The surface that this nanobody covers on the abasic site processing protein of Pseudidiomarina is made up of several β-strands and the loops beside them, with nonpolar side chains lying among polar and charged ones. Every structure and every effect on binding described here is predicted by computation, and none has been measured.

The target sequence is: MCGRMNVIAAPITQYLQEQLGLDFQTVDNSDLRPTQRVDVIMSSQRGLLQVTTHWGIQPTWAKHALINAKVETAAQKTTFKRAYAESRCLIPVSGWYEWRLENERKQKYLFSARNQQPLLMAGIVFKGKQGPELVTFTTAPTPTCAVYHDRMPLIIPSQHIDYWFNSTPAQLDAVARHVEDDAIAVERA

The starting nanobody sequence is: EVQLLESGGGLVQPGGSLRLSCAASGRTSSLYMMGWFRQAPGKGREFVATILIVLGFTYYGDSVKGRFTISRDNSKNTAYLQMNSLRAEDTAVYYCAAISNPAIYLPPPSSYQYWGQGTQVTVSS

Predicted complex (target, then binder):
């Protein structure tokens, strides 16, 4: 389950200014967990802008908070389909964490861009009772990531940002715009 | 710079209605949130309502939820507070406030960068 992110604010701010001309101001969090603040990029008629969210939603029918949605099925799920159509976002991160059971212990691994630039995770935003709430998308792992976990975050390469924001769910479902396997590095944390 | 100007306050009977307006001028294209706070004599400022401009999401203080509605006219850079079913305890100076920078969810009054001068609402028989 993709439930831990690494956010190093200064490189993210620099990257978004250089790539998008976006003034993005976030905070360092090397152990970003569900319920915590997550700054995201959304699209509007005025262009790209920052929105501050909290990670996760709690539907009345759910036993536990929902922090992820499978991108493969989100367009058909009552819980996610409207947000997938209308409220997509990108989450700038430095990386994410997964744990793998090794010798009866869970070993922590950090996943990041091989070129050491920020990654853009895909997600959707909901109206919460006390502010915007984020659910991140997961997808099938690339071969490198599959060694560690059976899901990975959906990551949008920077050249496909406009496609992510401007396409319909049907168009997005028809053509994957996920990062290539060789763009991700893994290290023991 | 952003300047905020409230209007629409006044005297009203219990159960009555008022609509407050807050006109924003200056660099309004950068606004992230607009909202309303109120202050009764001898009390601190109380959160009333806010609207997250880009998404149109609205949030309300518990004491006004169901009775007050915040809205915004983007073409006029104006936020409105429709106050229905007014009660004596709603008597206060109402302040419009705004934030230009993205902020954490339900920010405290100290996070608001711009404030109007206030408009008096008095609910009395």
């Amino acid at each position: 389950m993709c439930g831990r992110m690494n956010v190093i604010a200064a490189p993210i701010t620099q990257y978004l200014q250089e790539q998008l001309g976006l003034d993005f101001q976030t905070v360092d969090n090397s152990d970003l967990r569900p319920t915590q603040r997550v700054d995201v990029i959304m699209s509007s008629q005025r262009g790209l802008l920052q929105v501050t969210t909290h990670w996760g939603i709690q539907p009345t029918w759910a036993k536990h908070a929902l922090i992820n949605a499978k991108v493969e099925t989100a367009a058909q799920k009552t819980t996610f389909k409207r947000a997938y159509a209308e409220s997509r976002c990108l989450i700038p991160v430095s990386g994410w964490y997964e744990w793998r059971l090794e010798n009866e212990r869970k070993q922590k691994y950090l996943f990041s861009a091989r070129n050491q630039q920020p990654l853009l995770m895909a997600g959707i935003v909901f109206k919460g009772k006390q502010g915007p709430e984020l659910v991140t998308f997961t997808t099938a792992p690339t071969p490198t990531c599959a060694v560690y976990h059976d899901r990975m975050p959906l990551i949008i390469p920077s050249q496909h940002i406009d496609y992510w924001f401007n396409s319909t769910p049907a168009q997005l479902d028809a053509v994957a715009r996920h990062v290539e396997d060789d763009a991700i590095a893994v290290e023991r944390a | 710079e952003v300047q905020l100007l409230e209007s629409g306050g006044g005297l009203v009977q219990p159960g009555g209605s008022l609509r407050l307006s807050c006109a924003a001028s200056g660099r309004t294209s950068s606004l992230y949130m607009m909202g309303w706070f109120r202050q009764a004599p001898g009390k601190g400022r109380e959160f009333v309502a806010t609207i997250l401009i880009v998404l149109g999401f609205t949030y309300y203080g518990d004491s006004v939820k169901g009775r007050f509605t915040i809205s915004r006219d983007n073409s006029k850079n104006t936020a409105y507070l429709q106050m229905n079913s007014l009660r004596a305890e709603d008597t206060a100076v109402y302040y419009c406030a705004a934030i230009s920078n993205p902020a954490i969810y339900l920010p405290p009054p100290s996070s608001y960068q711009y404030w109007g001068q206030g408009t008096q609402v008095t609910v009395s028989s």

Residues are numbered sequentially along each chain, not by an antibody scheme. In the starting model, CDR2 of the binder lays L52, V54, L55 and F57 against a largely nonpolar patch formed by target M42, L49, V51, F126 and P132. Binder T58 and Y59 meet the target turn running from K127 to G131. From CDR1, Y32 rests on target V51 and hydrogen bonds to the backbone of T52, while P102, I104 and Y105 of CDR3 reach target R37, Q50, T52, H54 and Q130. Each round makes substitutions in the running best, initially this design, and is judged against it.

In round 1, the Y59R/Y105T variant is predicted to bind far less strongly. Binder Y59 lies against target K127 and G131, and Y105 against H54 and Q130. The variant has no reliable placement on the target, so its contacts are unknown. Losing two broad aromatic surfaces is a plausible cause, though their shares cannot be separated.

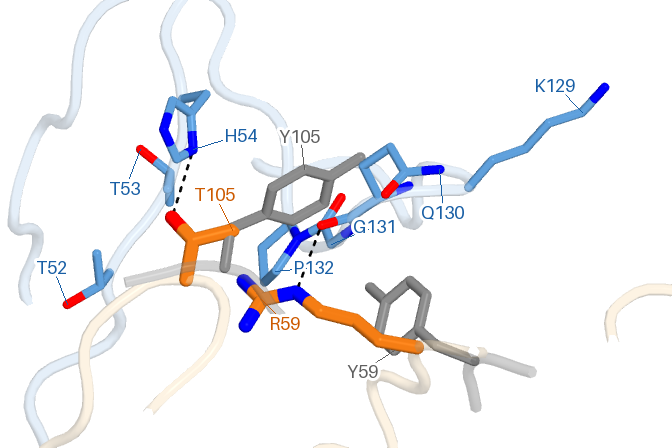
Y59R/Y105T near target H54, Q130 and G131, with old side chains in gray, new ones in orange and target residues in blue. Only one of the repeated predictions is pictured each time, with dashes for its possible hydrogen bonds; the description keeps to bonds found in a majority of the models.

The V54S/Y59H variant of round 2 loses much of its predicted affinity. Binder V54 packs against target L49 and V51, nonpolar neighbours that serine would cover poorly, and histidine offers the turn a smaller ring than tyrosine. Either could matter, as the model again fails to settle on an arrangement.

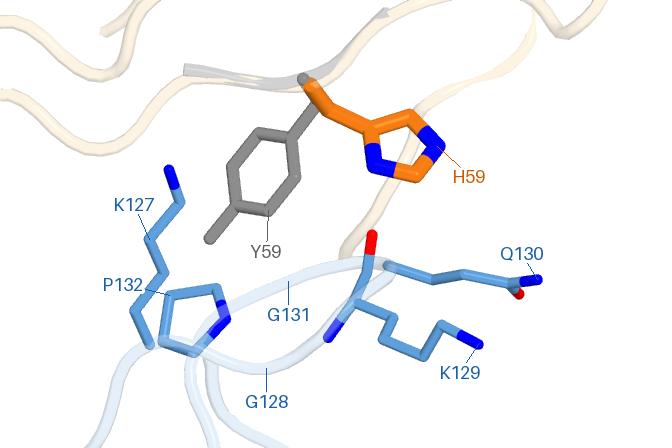
Y59H beside target K127 to P132, with the variant laid onto the earlier design's pose.

With Y59L, in round 3, the binder is expected to bind much less avidly. Here the tyrosine facing target K127 and G131 is replaced on its own, and that is enough to leave the docking uncertain. Hydrophobicity alone therefore seems insufficient: leucine lacks both the flat ring and the hydroxyl.

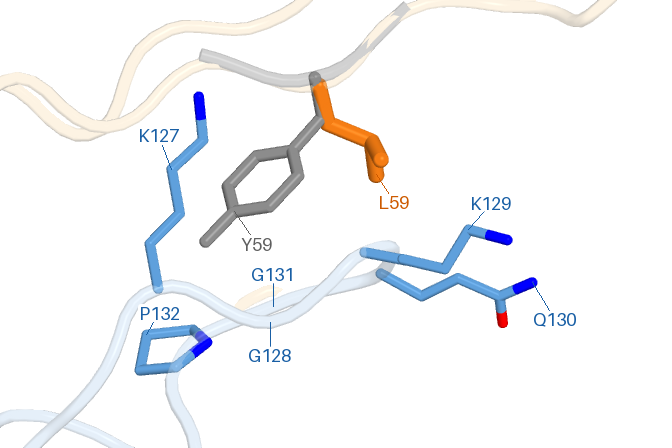
Y59L beside target K127 to P132, with the variant superimposed on the earlier design's pose.

In round 4, the computed effect of L55N/P102N on binding is a reduction. Binder L55 sits against target M42 and P132, and P102 against Q50, whereas the variant cannot be placed with confidence. An amide would plausibly suit the methionine and proline less well than leucine, and removing the binder's proline may also loosen CDR3.

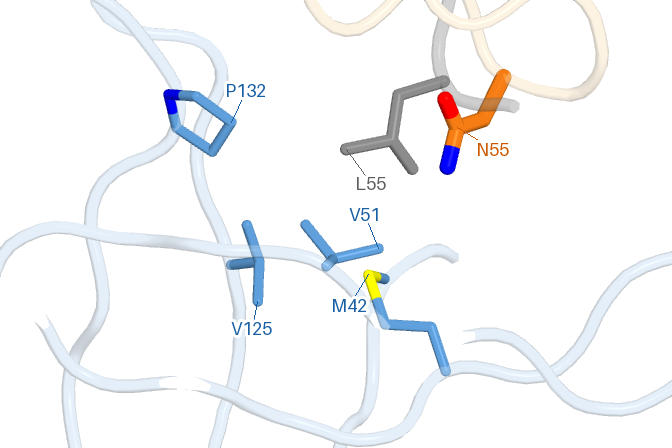
L55N among target M42, V51, V125 and P132.

The Y59R/L106V variant of round 5 is predicted to bind far more weakly, and no dependable complex emerges. Binder L106 only grazes target Q130, so suspicion falls mainly on the replacement of Y59, which would put a positive charge beside target K127 and K129.

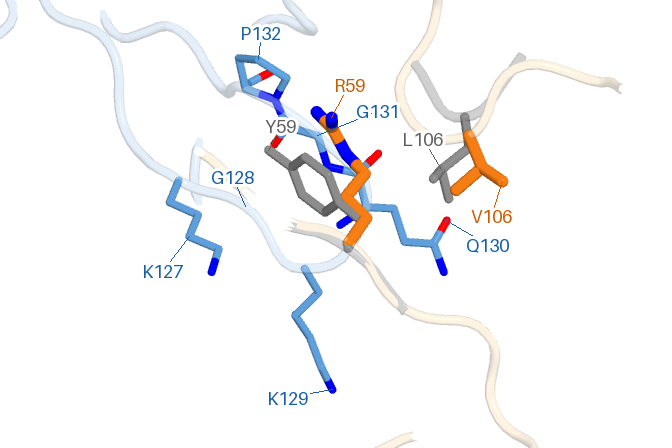
Y59R/L106V at target K127 to P132, with the variant laid onto the earlier design's pose.

In round 6, the L52Y variant gains affinity in the prediction. The tyrosine packs against target P132, as the leucine does, and aromatic rings often stack well on proline. Nearby, binder V54 gains contact with target S44, and Y59 a hydrogen bond to the backbone of G131, so part of the benefit may come from better seating of CDR2. L52Y is carried forward.

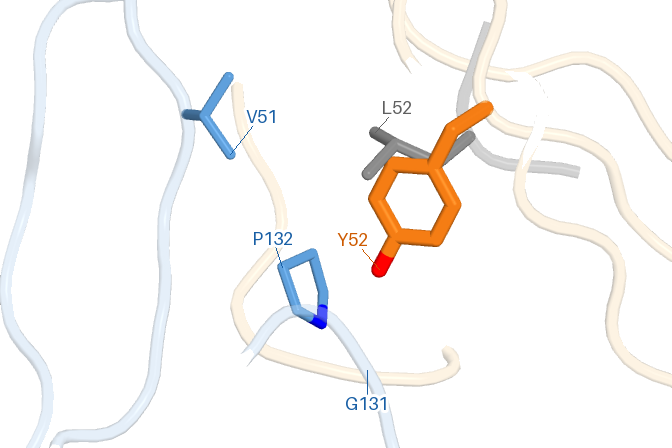
L52Y beside target V51, G131 and P132.

With Y59W/I104E, in round 7, the modelled binder holds the target much less avidly. In the running best, Y59 covers target K127 and K129 to G131 and hydrogen bonds to the backbone of G128 and G131. Tryptophan bonds to G128 and K129 but no longer packs on K129 or Q130. Binder position 104 trades a glancing contact with target T52 for one with R37, without forming a salt bridge. Binder Y32 moves its hydrogen bond from target T52 to Q50, and F57 leaves P132. A poorer fit along the turn is one plausible reading.

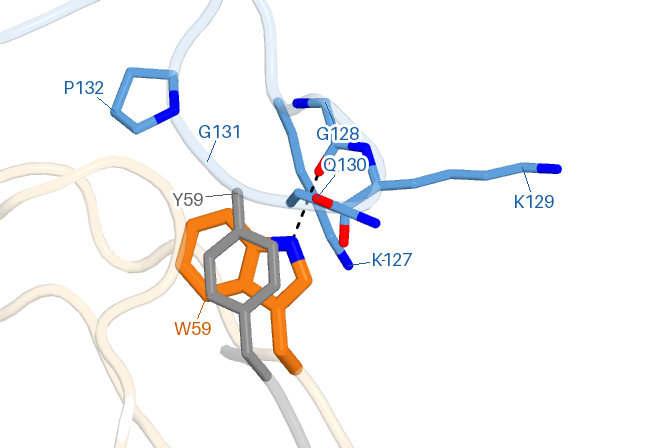
Y59W against target K127 to P132.

The predicted effect of L55K, in round 8, is a large reduction in binding. Leucine fills the space by target M42 and P132, and with lysine the binder finds no convincing position. The likely cost is that of bringing a charge into a nonpolar site, which agrees with the result for the asparagine-containing variant.

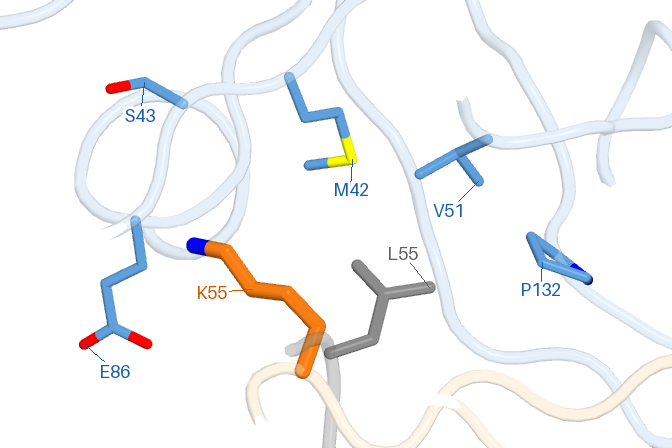
L55K near target M42, V51, E86 and P132.

In round 9, the T58Y/Y59L variant is expected to bind far less strongly and has no well-defined pose. Binder T58 bonds to target K127 through its main chain, which tyrosine could in principle also do. Since Y59L was already damaging alone, the result says little about position 58, except that a tyrosine there does not make up for losing its neighbour.

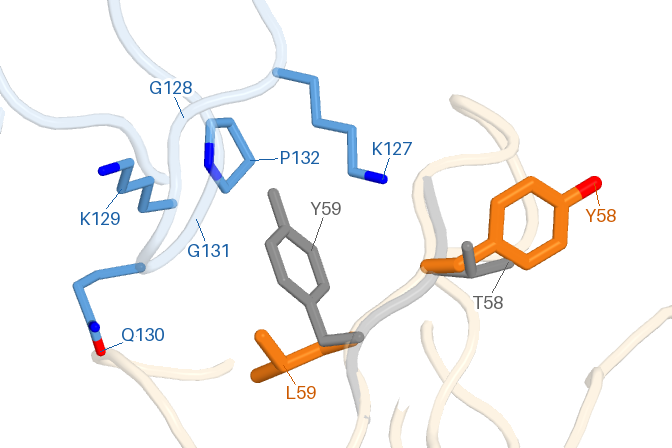
T58Y/Y59L beside target K127 to P132, with the variant placed in the earlier design's pose.

The F57W/A103R variant of round 10 gains substantially in predicted affinity. The larger ring at binder position 57 keeps target F126, K127 and P132 and adds V125. Where A103 only brushes target T52, arginine packs against Q25 and Q50 and reaches D23, forming a salt bridge and a hydrogen bond to its backbone. The binder shifts: L31 bonds through its backbone to target R46, Y32 gives up its bond to T52 and packs on R46 and L49, and V54 leaves S44 and L49. Both the added nonpolar cover and the charge pair could contribute, and the two substitutions are kept together.

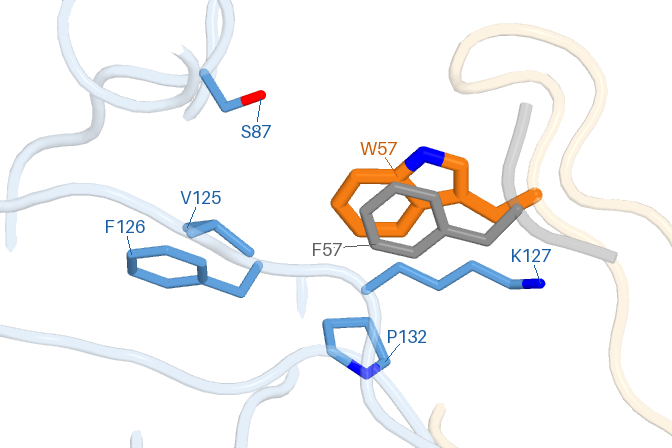
F57W with target S87, V125, F126, K127 and P132.

With I104F, in round 11, the binder is predicted to bind much less avidly. In the shifted running best, I104 packs against target L49 and V51 and pairs its backbone with Q50 and T52, like an added strand. Phenylalanine makes only marginal contact with R37 and T52, and the binder moves, taking L31 and Y32 off target R46. The ring seems hard to accommodate in this loop as it stands.

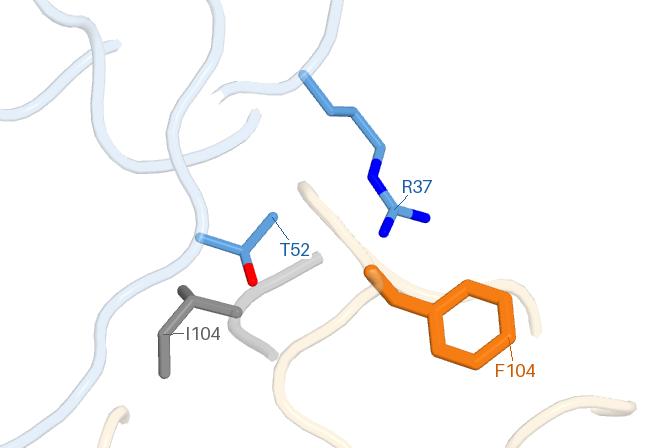
I104F near target R37 and T52, with the old binder laid onto the new pose.

In round 12, the computed effect of R103G/L106I is a large reduction in binding. Glycine gives up the arginine's salt bridge to target D23 and its packing on Q25 and Q50. Binder L106, which now lies along target T52 to H54 and G131, becomes an isoleucine that scarcely reaches Q130, and the pose changes. The result fits a useful role for R103 without isolating it.

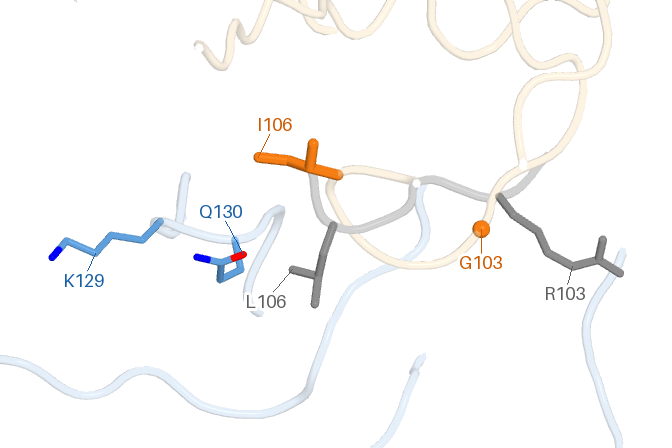
R103G/L106I with target K129 and Q130, the old binder overlaid on the new pose.

The I53P/L106E variant of round 13 is predicted to bind far less strongly. Binder I53 only skims target R46, whereas L106 is well packed, and neither replacement keeps a stable contact as the binder shifts. Proline may distort CDR2, and glutamate may be costly to bury where the leucine lies.

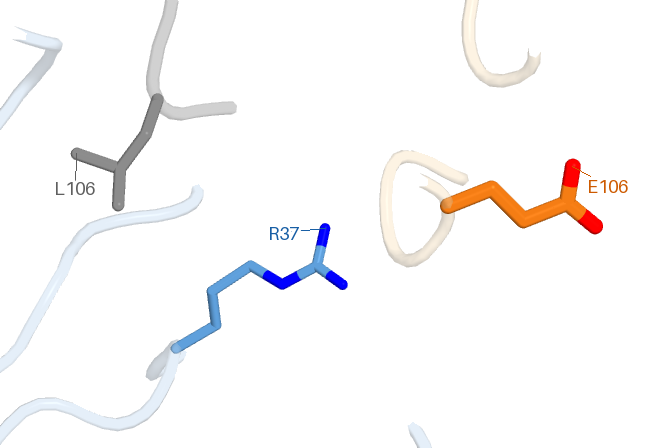
L106E and target R37, with the old binder laid onto the new pose.

In round 14, the P102A variant loses much of its modelled affinity. Binder P102 packs against target L49 and pairs its backbone with Q50. Alanine instead makes a main-chain hydrogen bond to T52, and the binder slips, again drawing L31 and Y32 away from target R46. Proline probably helps by restricting the shape of CDR3, which would also fit the loss seen with asparagine here.

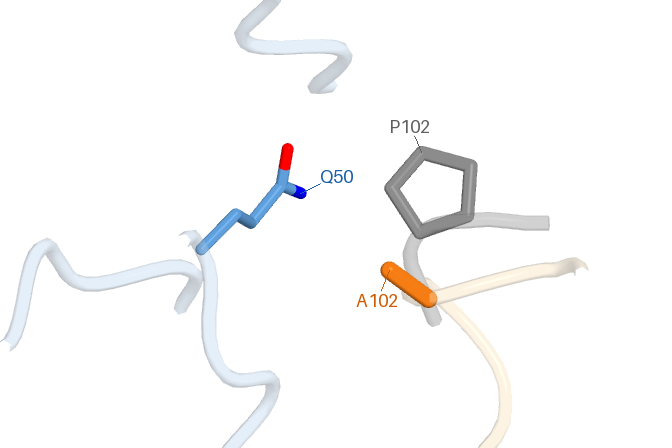
P102A beside target Q50, with the old binder superimposed on the new pose.

With Y59H/L106H, in round 15, the binder is expected to bind far less avidly. Two well-packed side chains are replaced, Y59 along the target turn and L106 against T52 to H54, and no trustworthy pose results. Histidine at 59 may be too short to reproduce the tyrosine's bond to the backbone of target G128.

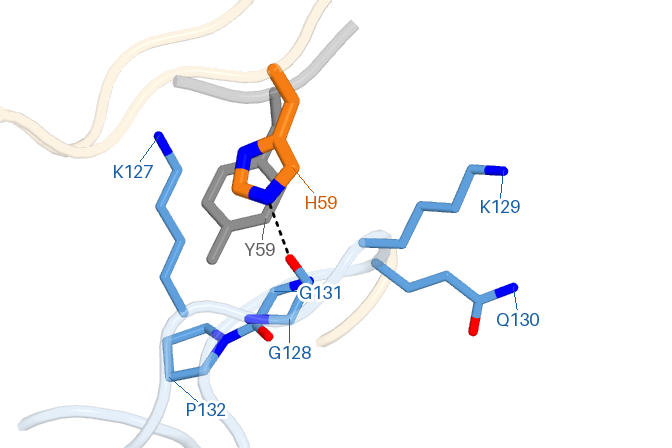
Y59H beside target K127 to P132.

The predicted effect of I104F/P107G, in round 16, is roughly neutral. F104 again forfeits the isoleucine's packing and backbone pairing, and glycine loses the contacts of binder P107 with target Q130 and G131. In the altered pose, binder Y32 bonds to the backbone of target Q50, V54 regains L49 and W57 reaches M42. Given the cost of I104F alone, glycine appears to compensate, perhaps by letting the loop rearrange, but the contacts do not clearly explain why. The running best is unchanged.

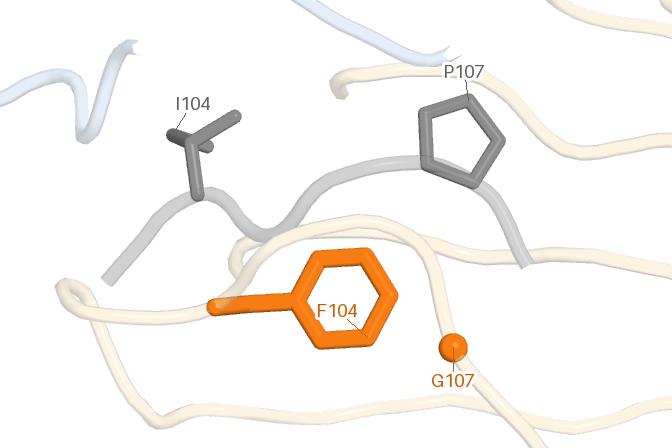
I104F/P107G with the old binder laid onto the new pose and no target residue near enough to draw.

In round 17, the V54D/L106N variant is predicted to bind more strongly. Binder V54 merely rests against target R46, whereas aspartate forms a salt bridge with it, hydrogen bonds to S44 and packs on S44 and L49. Asparagine at 106 exchanges the leucine's broad packing for a contact with Q130. The pose shifts, returning binder Y32 to target V51 and the backbone of T52. The new charge pair is an attractive explanation, although neither substitution is tested alone, and both are retained.

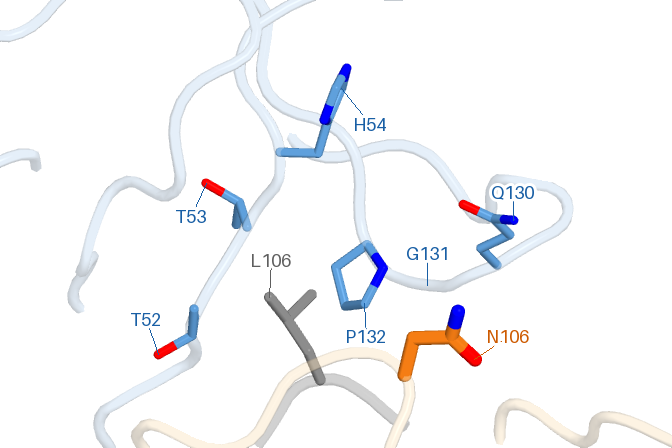
L106N near target T52 to H54 and Q130 to P132.

The best design overall carries L52Y/V54D/F57W/A103R/L106N. It has a confidently modelled interface and is predicted to bind far more strongly than the start.

Its sequence is: EVQLLESGGGLVQPGGSLRLSCAASGRTSSLYMMGWFRQAPGKGREFVATIYIDLGWTYYGDSVKGRFTISRDNSKNTAYLQMNSLRAEDTAVYYCAAISNPRIYNPPPSSYQYWGQGTQVTVSS

In this complex, binder R103 forms its salt bridge with target D39 and packs on Q25 and V27. Binder Y105 occupies much of the surface that L106 covered, spanning target R37, T52 to H54 and Q130 to P132.

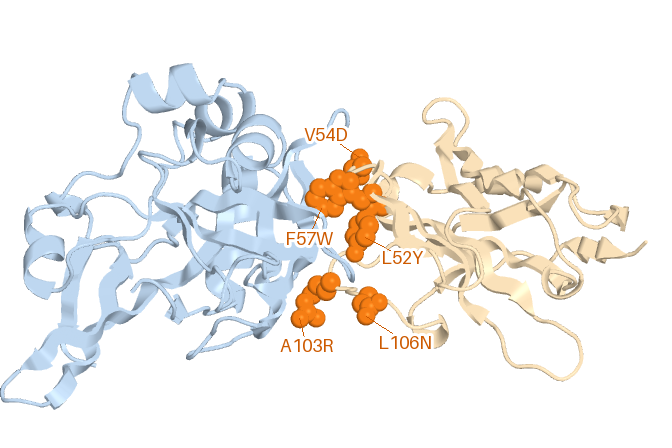
The whole final complex, with the target pale blue, the binder pale orange and side chains that differ from the start as orange spheres.

Taken together, the predictions favor a binder with an aromatic and aliphatic centre and complementary charges at its edges. Binder position 59 wants tyrosine, with its ring along the target's K127 to G131 turn and a hydrogen bond to that backbone; every variant replacing it fares much worse. The patch around target M42, V51, V125, F126 and P132 suits tyrosine at binder position 52, leucine at 55 and tryptophan at 57. At the rim, aspartate at 54 meets target S44 and R46, and arginine at 103 finds an acidic partner, although these two, like W57, are supported only in pairs of substitutions. In CDR3, the models favor keeping P102 and the broadly packed Y105, while position 106 can accept asparagine alongside D54. They disfavor lysine, and probably other polar side chains, at 55, and phenylalanine at 104 unless the loop is also made more flexible.